Researcher: The target is a TyrR-like helix-turn-helix domain-containing protein from Halomonas.

Target sequence: MPSGSPAPLVAPLAPEENLKQYLERLECEALQALCHTLPSTYAIAKRLGISQSSVVRRLQRYGIKVTK

Starting antibody Fv: VH: EVQLVESGPALVKPTQTLTLTCSFSGFSLSTDRVGASWIRQPPGKALEWLALINYDGGEEYITYSSSLKTRLTISKDTSKSQVVLTMTNMDPVDTATYYCARNLNDEDLGFDILGLWGRGTLVTVSS VL: QPVLTQPPSASGTPGQRVTISCSGSSSNIGDNDVSWYQQVPGTAPKLLIYGDSKRASGVPDRFSGSKSATSASLAISGLQSEDEADYYCAADDDDLGQPNVFGGGTKLTVL

Computed backbone of the complex, before any changes:
Amino acid sequence: MPSGSPAPLVAPLAPEENLKQYLERLECEALQALCHTLPSTYAIAKRLGISQSSVVRRLQRYGIKVTK
Amino acid sequence: EVQLVESGPALVKPTQTLTLTCSFSGFSLSTDRVGASWIRQPPGKALEWLALINYDGGEEYITYSSSLKTRLTISKDTSKSQVVLTMTNMDPVDTATYYCARNLNDEDLGFDILGLWGRGTLVTVSS
Amino acid sequence: QPVLTQPPSASGTPGQRVTISCSGSSSNIGDNDVSWYQQVPGTAPKLLIYGDSKRASGVPDRFSGSKSATSASLAISGLQSEDEADYYCAADDDDLGQPNVFGGGTKLTVL
Repeated sequence: MPSGSPAPLVAPLAPEENLKQYLERLECEALQALCHTLPSTYAIAKRLGISQSSVVRRLQRYGIKVTK
Repeated sequence: EVQLVESGPALVKPTQTLTLTCSFSGFSLSTDRVGASWIRQPPGKALEWLALINYDGGEEYITYSSSLKTRLTISKDTSKSQVVLTMTNMDPVDTATYYCARNLNDEDLGFDILGLWGRGTLVTVSS
Repeated sequence: QPVLTQPPSASGTPGQRVTISCSGSSSNIGDNDVSWYQQVPGTAPKLLIYGDSKRASGVPDRFSGSKSATSASLAISGLQSEDEADYYCAADDDDLGQPNVFGGGTKLTVL
């Protein structure tokens, strides 16, 4: 692979996945990764630029538990 | 008894910096997920949220109103059980009753619910 | 600019049911919980409803909250004279990255 090629998309669409399902999967994966690297929902909120309560609601929507 | 009391000047001149203090009794701001907010209300007008200071995992977290963030600073004075709001470059449109509130938090719903409010303090900005 | 819109006034007679609406957008009410605050004239606001529909401690069950899409509603059944107050909705806004964007308020008169 030559140096300087554009980076690929974070993840390709799955075969039967529509746009809504794709974006929801990406959001879920991002939140899961942030929960592993950041110590609190406030830290996640700061990183994402949304309110802490908005993070909490998204974590519940996806069934993600923050390790504490 | 849990109480919040706002204090500060009743009258401020345009361009001056406003400093408001919220004094707490009956709880500690160093307790995780216990936070404080400032809200204002111009006479006869709607409520406007200004700032939040909170703690989670032993770390301080601060958020400001997006429209006023360049004028606001919120801080905590642990030794006096106080939260302080500073607002720069006051203008007559900033005349309002200023409230502090304790965030009543629910881990399932988030940490910005304004569960307990102080009485408020009126600040008039006039030459 | 995201704004929570409430009717400026509402009225009812004792015993009636009154509904106060709060209209927003996908970035606030659509994706975030709604809270409701009551402000009796001359006093500080107090929390009535949080989490769209949960009543705060000590709030009578004749107060109820609901949400559909980007709109929320506060209902007061069995209206009483003591319910005469200003009512504010609030929600976080994801585009602003800001908690507690308030609606304009509704003045409820009990006739």

Modeller: Every structure and binding outcome here is computed, not measured.

Researcher: The first variant is H:D56Y + L:N32G + L:D33I, numbered sequentially along the heavy (H:) and light (L:) chains, with target residues unprefixed. What happens?

Modeller: Initially, H:Asp56 rests against Tyr42, L:Asn32 hydrogen-bonds to Ser54 and Arg57, and L:Asp33 forms a salt bridge with Arg57. Predicted binding is improved, making this the best design so far. H:Tyr56 covers Ser40 and Tyr42, L:Ile33 lies against Arg57, and L:Gly32 only grazes it. H:Asp112 gains hydrogen bonds to the backbone of Gln52 and Ser53, while H:Asn54 loses its bond to Tyr42. The added contacts may outweigh the lost polar ones, but no single substitution can be credited.

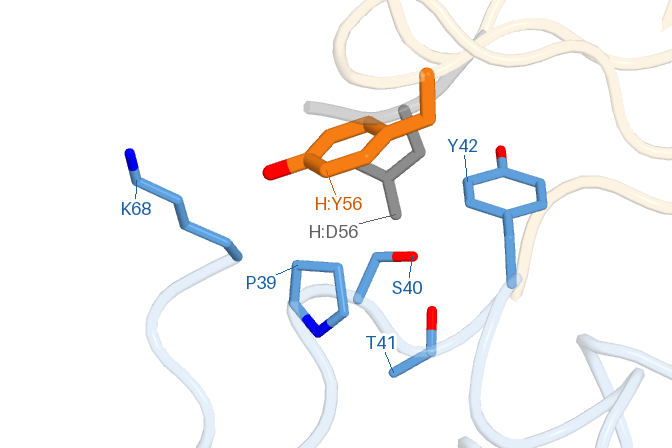
H:D56Y beside Ser40, Thr41 and Tyr42, with the old side chain gray, the new one orange and target residues blue. Only one of the repeated predictions is pictured each time, with dashes for its possible hydrogen bonds; the text goes by what most predictions agree on, which may be fewer bonds.

Researcher: Building on that, what about H:E107K + L:G32D?

Modeller: H:Glu107 lightly contacts Val56 and Gln60, as L:Gly32 does Arg57. Predicted binding is essentially unchanged, so neither substitution is kept. L:Asp32 hydrogen-bonds to Ser54, and H:Lys107 just reaches Val56. Both side chains may be peripheral, or their effects may cancel.

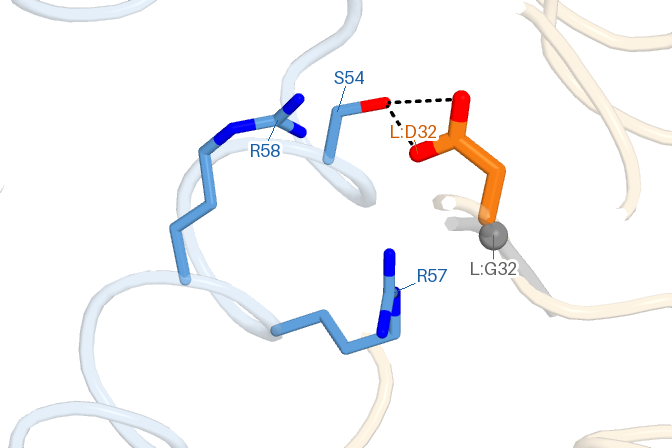
L:G32D with Ser54, Arg57 and Arg58.

Researcher: How does H:Y61V + L:D52W fare?

Modeller: H:Tyr61 sits against Tyr42, Ala43 and Lys46, while L:Asp52 has no lasting target contact. The variant scores below the best design so far and is dropped. It has no reliable docked arrangement, so any reason is tentative, but valine may be too short to reach Tyr42.

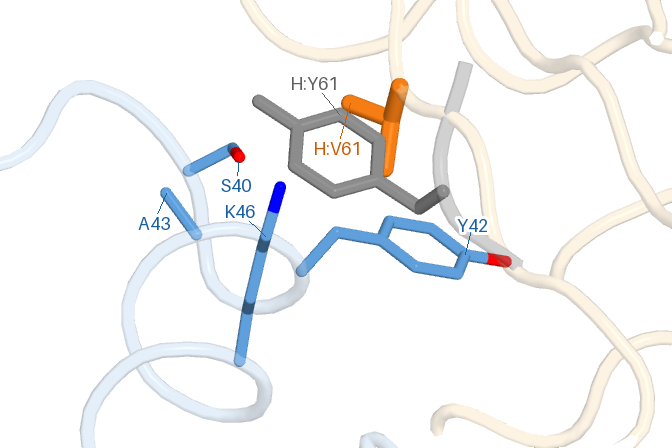
H:Y61V beside Tyr42, Ala43 and Lys46.

Researcher: And H:G110K + L:D92L?

Modeller: H:Gly110 skims Gln52, Ser53 and Val56, and L:Asp92 hydrogen-bonds to Ser51. This is a predicted loss, and the binder's placement is uncertain. Leucine's side chain cannot make that hydrogen bond, and lysine may crowd the target helix.

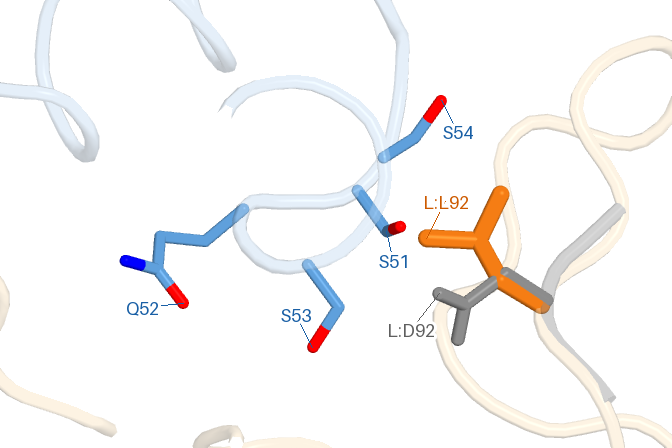
L:D92L near Ser51, Ser53 and Ser54, with the variant overlaid on the earlier design's pose.

Researcher: What comes of H:N54K + H:G110A + H:F111L + L:D31E?

Modeller: H:Asn54 touches Tyr42, H:Gly110 skims the helix around Ser53, H:Phe111 lies against Tyr42 and Gln52, and L:Asp31 forms salt bridges with Arg58 and Arg61. Predicted binding is greatly reduced. With no trustworthy complex, contacts cannot show which substitution is responsible.

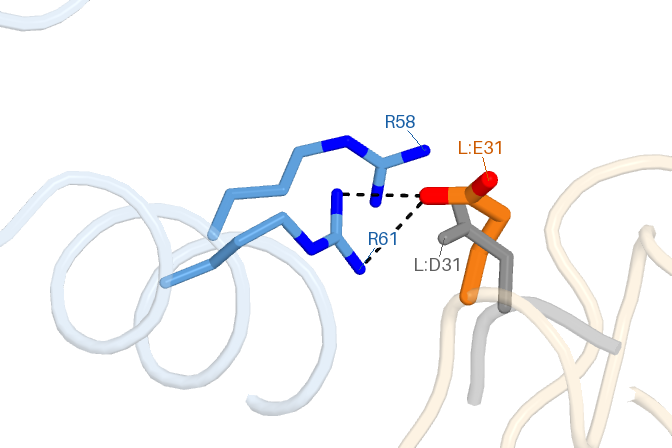
L:D31E with Arg58 and Arg61.

Researcher: What does H:Y61H + H:F111A do?

Modeller: Both old rings rest on Tyr42. H:Tyr61 also meets Ala43 and Lys46, and H:Phe111 meets Gln52. The variant is predicted to bind better, and both substitutions are carried forward. H:His61 retains the Tyr42 contact, while H:Ala111 only brushes Ser53. Hydrogen bonds appear from H:Asn54 to Tyr42, H:Asn105 to Gln52, and the H:Glu107 backbone to Gln60, although H:Asp112 loses its bonds to the target backbone. Smaller side chains may let neighbouring polar groups settle against the target.

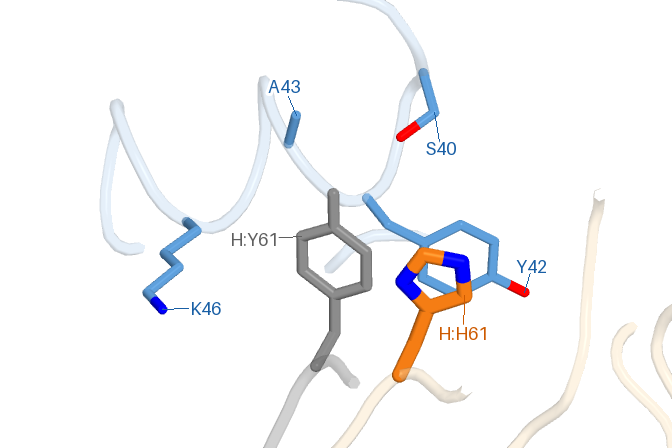
H:Y61H beside Tyr42, Ala43 and Lys46.

Researcher: From there, what about H:Y55N + H:Y56D + H:D108E + L:G97P?

Modeller: H:Tyr55 has no consistent contact, H:Tyr56 rests on Tyr42, the H:Asp108 backbone bonds to Gln60, and L:Gly97 grazes Gly49, Ile50 and Ser51. The result is a predicted gain, and this becomes the best design so far. L:Pro97 nestles against Gly49 and Ile50, and the H:Ala111 backbone now bonds to Ser53. H:Asp56 and H:Glu108 preserve the earlier contacts, and H:Asn55 still makes no steady one. Proline may stiffen its loop while offering a nonpolar face to the target's turn, though its effect is not isolated.

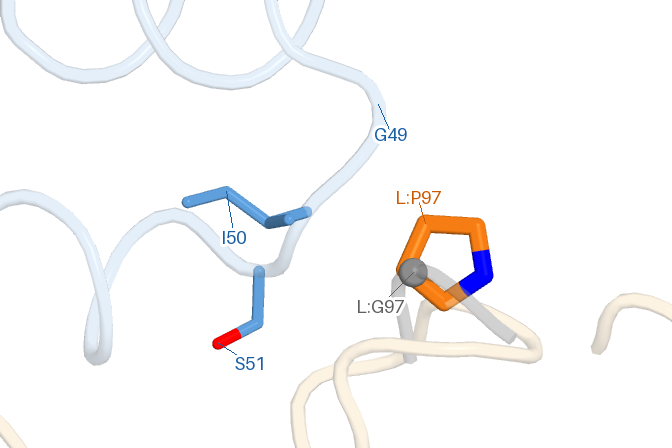
L:G97P with Gly49, Ile50 and Ser51.

Researcher: How does H:N54K + H:G110L + L:D92Q compare?

Modeller: H:Asn54 hydrogen-bonds to Tyr42, and the H:Gly110 backbone now bonds to Arg57. L:Asp92 bonds to Ser51 and forms a salt bridge with Arg57. The variant scores far below the best design so far, with no dependable placement. Glutamine lacks the charge to pair with Arg57, and the larger heavy-chain residues may disturb the hydrogen bonds.

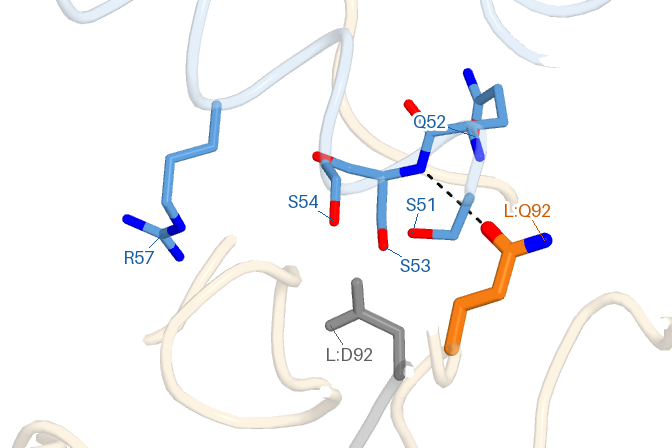
L:D92Q near Ser51, Ser53 and Arg57.

Researcher: What happens with H:L109T + H:A111G?

Modeller: H:Leu109 just reaches Arg57, and the H:Ala111 backbone bonds to Ser53. There is a large predicted loss. Both new residues make only glancing contacts, and hydrogen bonds disappear from H:Glu107 to Gln60, H:Gly110 to Arg57, and H:Asp112 to Ser53. The old side chains may shape the heavy-chain CDR3 loop despite touching little themselves, and glycine could loosen it.

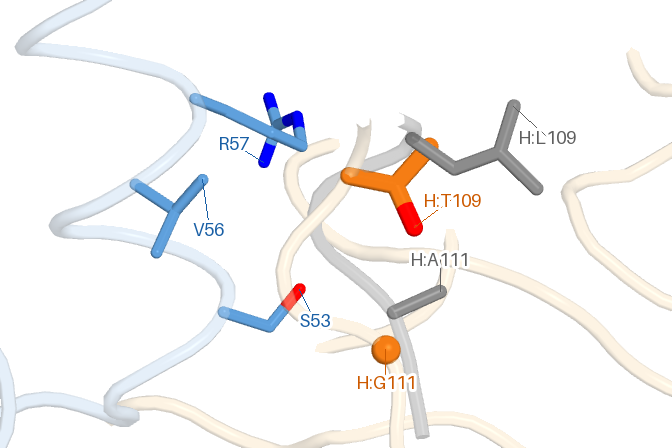
H:L109T + H:A111G beside Ser53, Val56 and Arg57.

Researcher: And H:H61Y + H:E108D + H:A111L + L:P97G?

Modeller: H:His61 contacts Tyr42, the H:Glu108 and H:Ala111 backbones bond to Gln60 and Ser53 respectively, and L:Pro97 covers Gly49 and Ile50. This variant is predicted to bind far worse. H:Tyr61 and H:Asp108 keep their predecessors' contacts, but L:Gly97 hardly meets the turn. H:Leu111 lies against Tyr42 and Gln52, as phenylalanine does in the earlier designs, while H:Asn105, H:Glu107 and H:Gly110 lose their hydrogen bonds. Bulk at H:111 may keep the loop from seating closely.

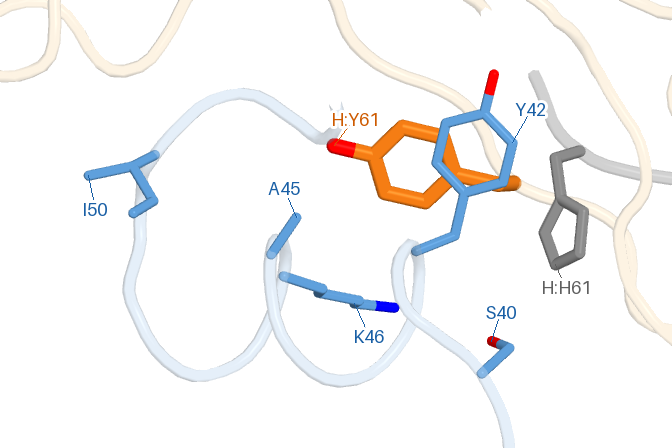
H:H61Y near Tyr42, Lys46 and Ile50.

Researcher: What is the prediction for H:R33L + H:D56V + H:N105L + H:L109S?

Modeller: H:Arg33 brushes Thr41 and Gln52, H:Asp56 rests on Tyr42, H:Asn105 bonds to Gln52, and H:Leu109 grazes Arg57. Predicted binding is sharply reduced, and no clear bound structure emerges. Losing the amide that pairs with Gln52 is one possible cause.

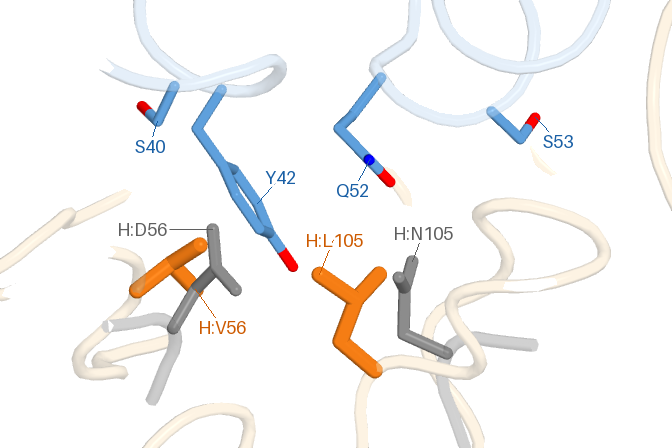
H:N105L + H:D56V with Ser40, Tyr42 and Gln52.

Researcher: How about H:D112K + L:I33E?

Modeller: H:Asp112 hydrogen-bonds to Ser53, and L:Ile33 lies along Arg57. The predicted loss is large, and the docking is unresolved. Lysine's side chain cannot accept a hydrogen bond as aspartate's does, and any attraction between the new glutamate and Arg57 appears insufficient to compensate.

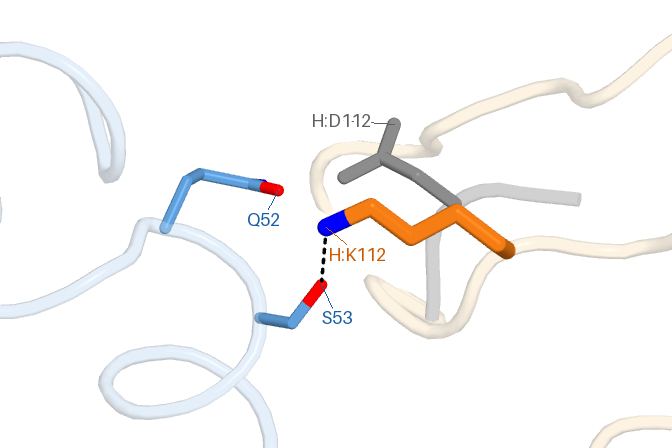
H:D112K beside Gln52 and Ser53.

Researcher: Where does H:R33L + H:G110L + H:A111T land?

Modeller: H:Arg33 lightly meets Thr41 and Gln52, while the H:Gly110 and H:Ala111 backbones bond to Arg57 and Ser53 respectively. It scores far below the best design so far and cannot be placed reliably. Leucine and branched threonine may not fit where the loop's backbone approaches the helix.

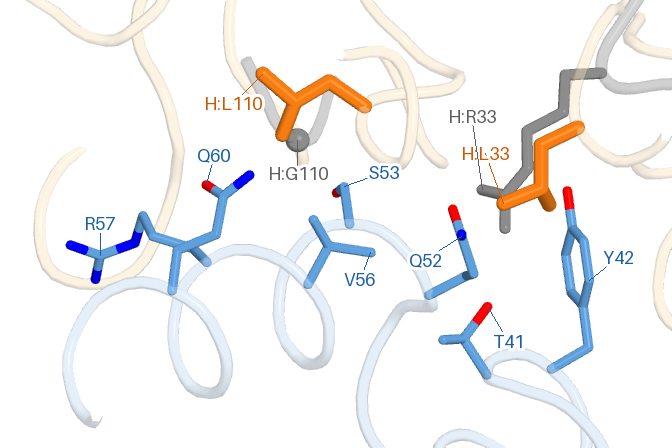
H:G110L + H:R33L with Thr41, Gln52, Ser53 and Arg57.

Researcher: What follows from L:I33D + L:D92L + L:P97T?

Modeller: L:Ile33 touches Arg57, L:Asp92 engages Ser51 and Arg57, and L:Pro97 rests on Gly49 and Ile50. Predicted binding is much reduced, with the new contacts uncertain. An acid restored at L:33 apparently cannot make up for losing both the acid at L:92 and the proline.

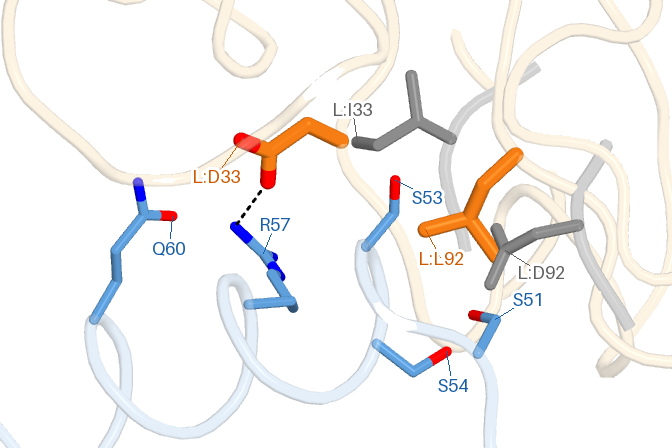
L:D92L + L:I33D near Ser51, Ser54 and Arg57.

Researcher: And H:E108Y + L:I33T + L:D92S?

Modeller: H:Glu108 bonds to Gln60 through its backbone, L:Ile33 lies against Arg57, and L:Asp92 pairs with Ser51 and Arg57. This is a large predicted loss. H:Tyr108 keeps the backbone bond, but L:Thr33 has no stable contact and L:Ser92 only skims the target. H:Ala111 and H:Asp112 also lose their bonds to Ser53, although L:Asp31 gains a bond to Ser54. The smaller light-chain residues probably leave Arg57 poorly supported.

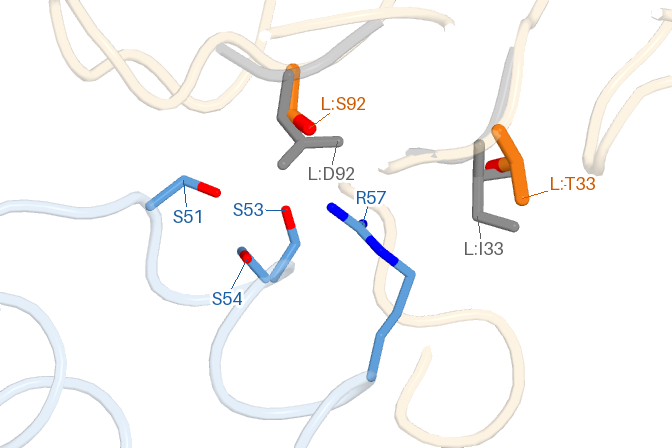
L:D92S + L:I33T beside Ser51, Ser53 and Arg57.

Researcher: What does H:H61Y + H:N105D + H:G110K give?

Modeller: H:His61 touches Tyr42, H:Asn105 bonds to Gln52, and the H:Gly110 backbone bonds to Arg57. The variant is predicted to bind much worse, without a convincing complex. Lysine would bring bulk and positive charge near Arg57. Every variant replacing this glycine fares worse, though always with other substitutions present.

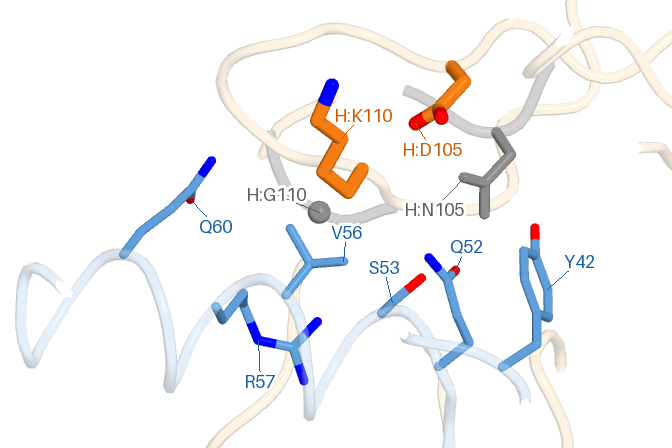
H:G110K + H:N105D with Gln52, Val56 and Arg57.

Researcher: How does H:R33K + H:L109M + L:D93E + L:P97Q fare?

Modeller: H:Arg33 grazes Thr41 and Gln52, H:Leu109 grazes Arg57, and L:Asp93 just reaches Ser51, while L:Pro97 sits against Gly49 and Ile50. It scores far below the best design so far. L:Gln97 still covers the turn, and the other new residues touch only lightly, but the binder shifts. It gains contacts around Ser40 and Tyr42 while losing heavy-chain backbone bonds to Ser53, Arg57 and Gln60, which suggests those bonds matter more.

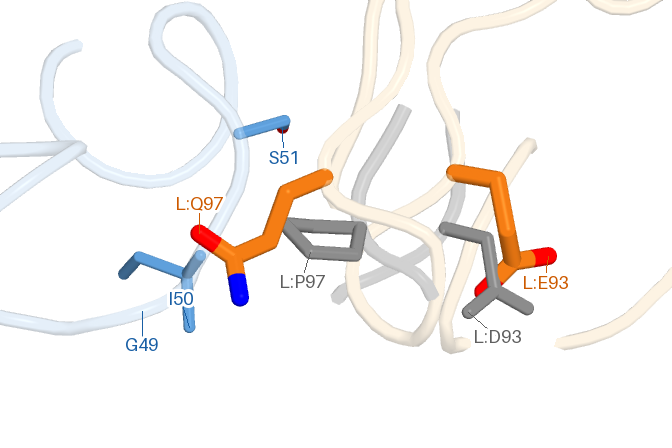
L:P97Q + L:D93E near Gly49, Ile50 and Ser51.

Researcher: What about H:R33T + L:D92N + L:P97S?

Modeller: H:Arg33 brushes Thr41 and Gln52, L:Asp92 engages Ser51 and Arg57, and L:Pro97 meets Gly49 and Ile50. Predicted binding is greatly reduced, and the bound geometry is unclear. Asparagine keeps aspartate's size without its charge, and serine lacks proline's ring, so either could contribute.

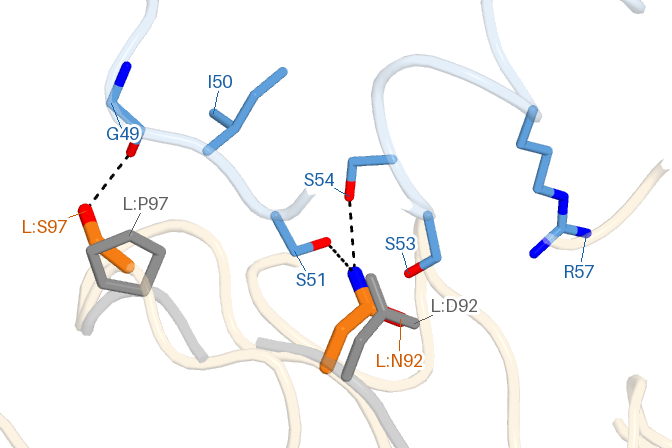
L:D92N + L:P97S with Gly49, Ile50, Ser51 and Arg57.

Researcher: Which design is best overall?

Modeller: It is the one carrying H:Y55N + H:Y61H + H:D108E + H:F111A + L:N32G + L:D33I + L:G97P, with H:56 back at its original aspartate. It scores far above the start, and its predicted interface is moderately confident.

Final sequence: VH: EVQLVESGPALVKPTQTLTLTCSFSGFSLSTDRVGASWIRQPPGKALEWLALINNDGGEEHITYSSSLKTRLTISKDTSKSQVVLTMTNMDPVDTATYYCARNLNDEELGADILGLWGRGTLVTVSS VL: QPVLTQPPSASGTPGQRVTISCSGSSSNIGDGIVSWYQQVPGTAPKLLIYGDSKRASGVPDRFSGSKSATSASLAISGLQSEDEADYYCAADDDDLPQPNVFGGGTKLTVL

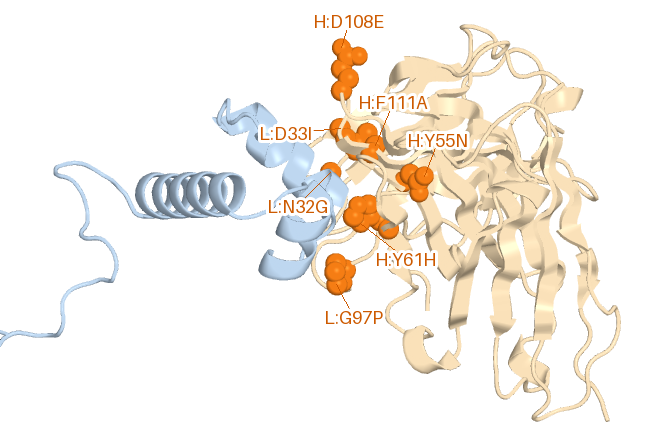
The whole final complex, with the target pale blue, the binder pale orange and side chains that differ from the start as orange spheres.

Researcher: What does this target want from a binder?

Modeller: The predictions favor light-chain acids facing its arginines and serines: L:Asp31 at Arg58 and Arg61, L:Asp92 at Ser51 and Arg57, and L:Asp94 at Ser51, Ser54 and Arg58. Nonpolar contacts complement them, with L:Ile33 along Arg57 and L:Pro97 against Gly49 and Ile50.

In the heavy chain, they favor small residues, H:Gly110 and H:Ala111, in a loop whose backbone bonds to Ser53, Arg57 and Gln60. Polar H:Asn105 and H:Asp112 engage Gln52 and Ser53, while H:Asn54, H:Asp56 and H:His61 surround Tyr42.

They argue against removing the charge at L:92, replacing L:Pro97, adding bulk at H:110 or H:111, loosening that loop, or placing lysine at H:54, H:110 or H:112. Because every variant combines substitutions, these preferences for individual positions remain inferences.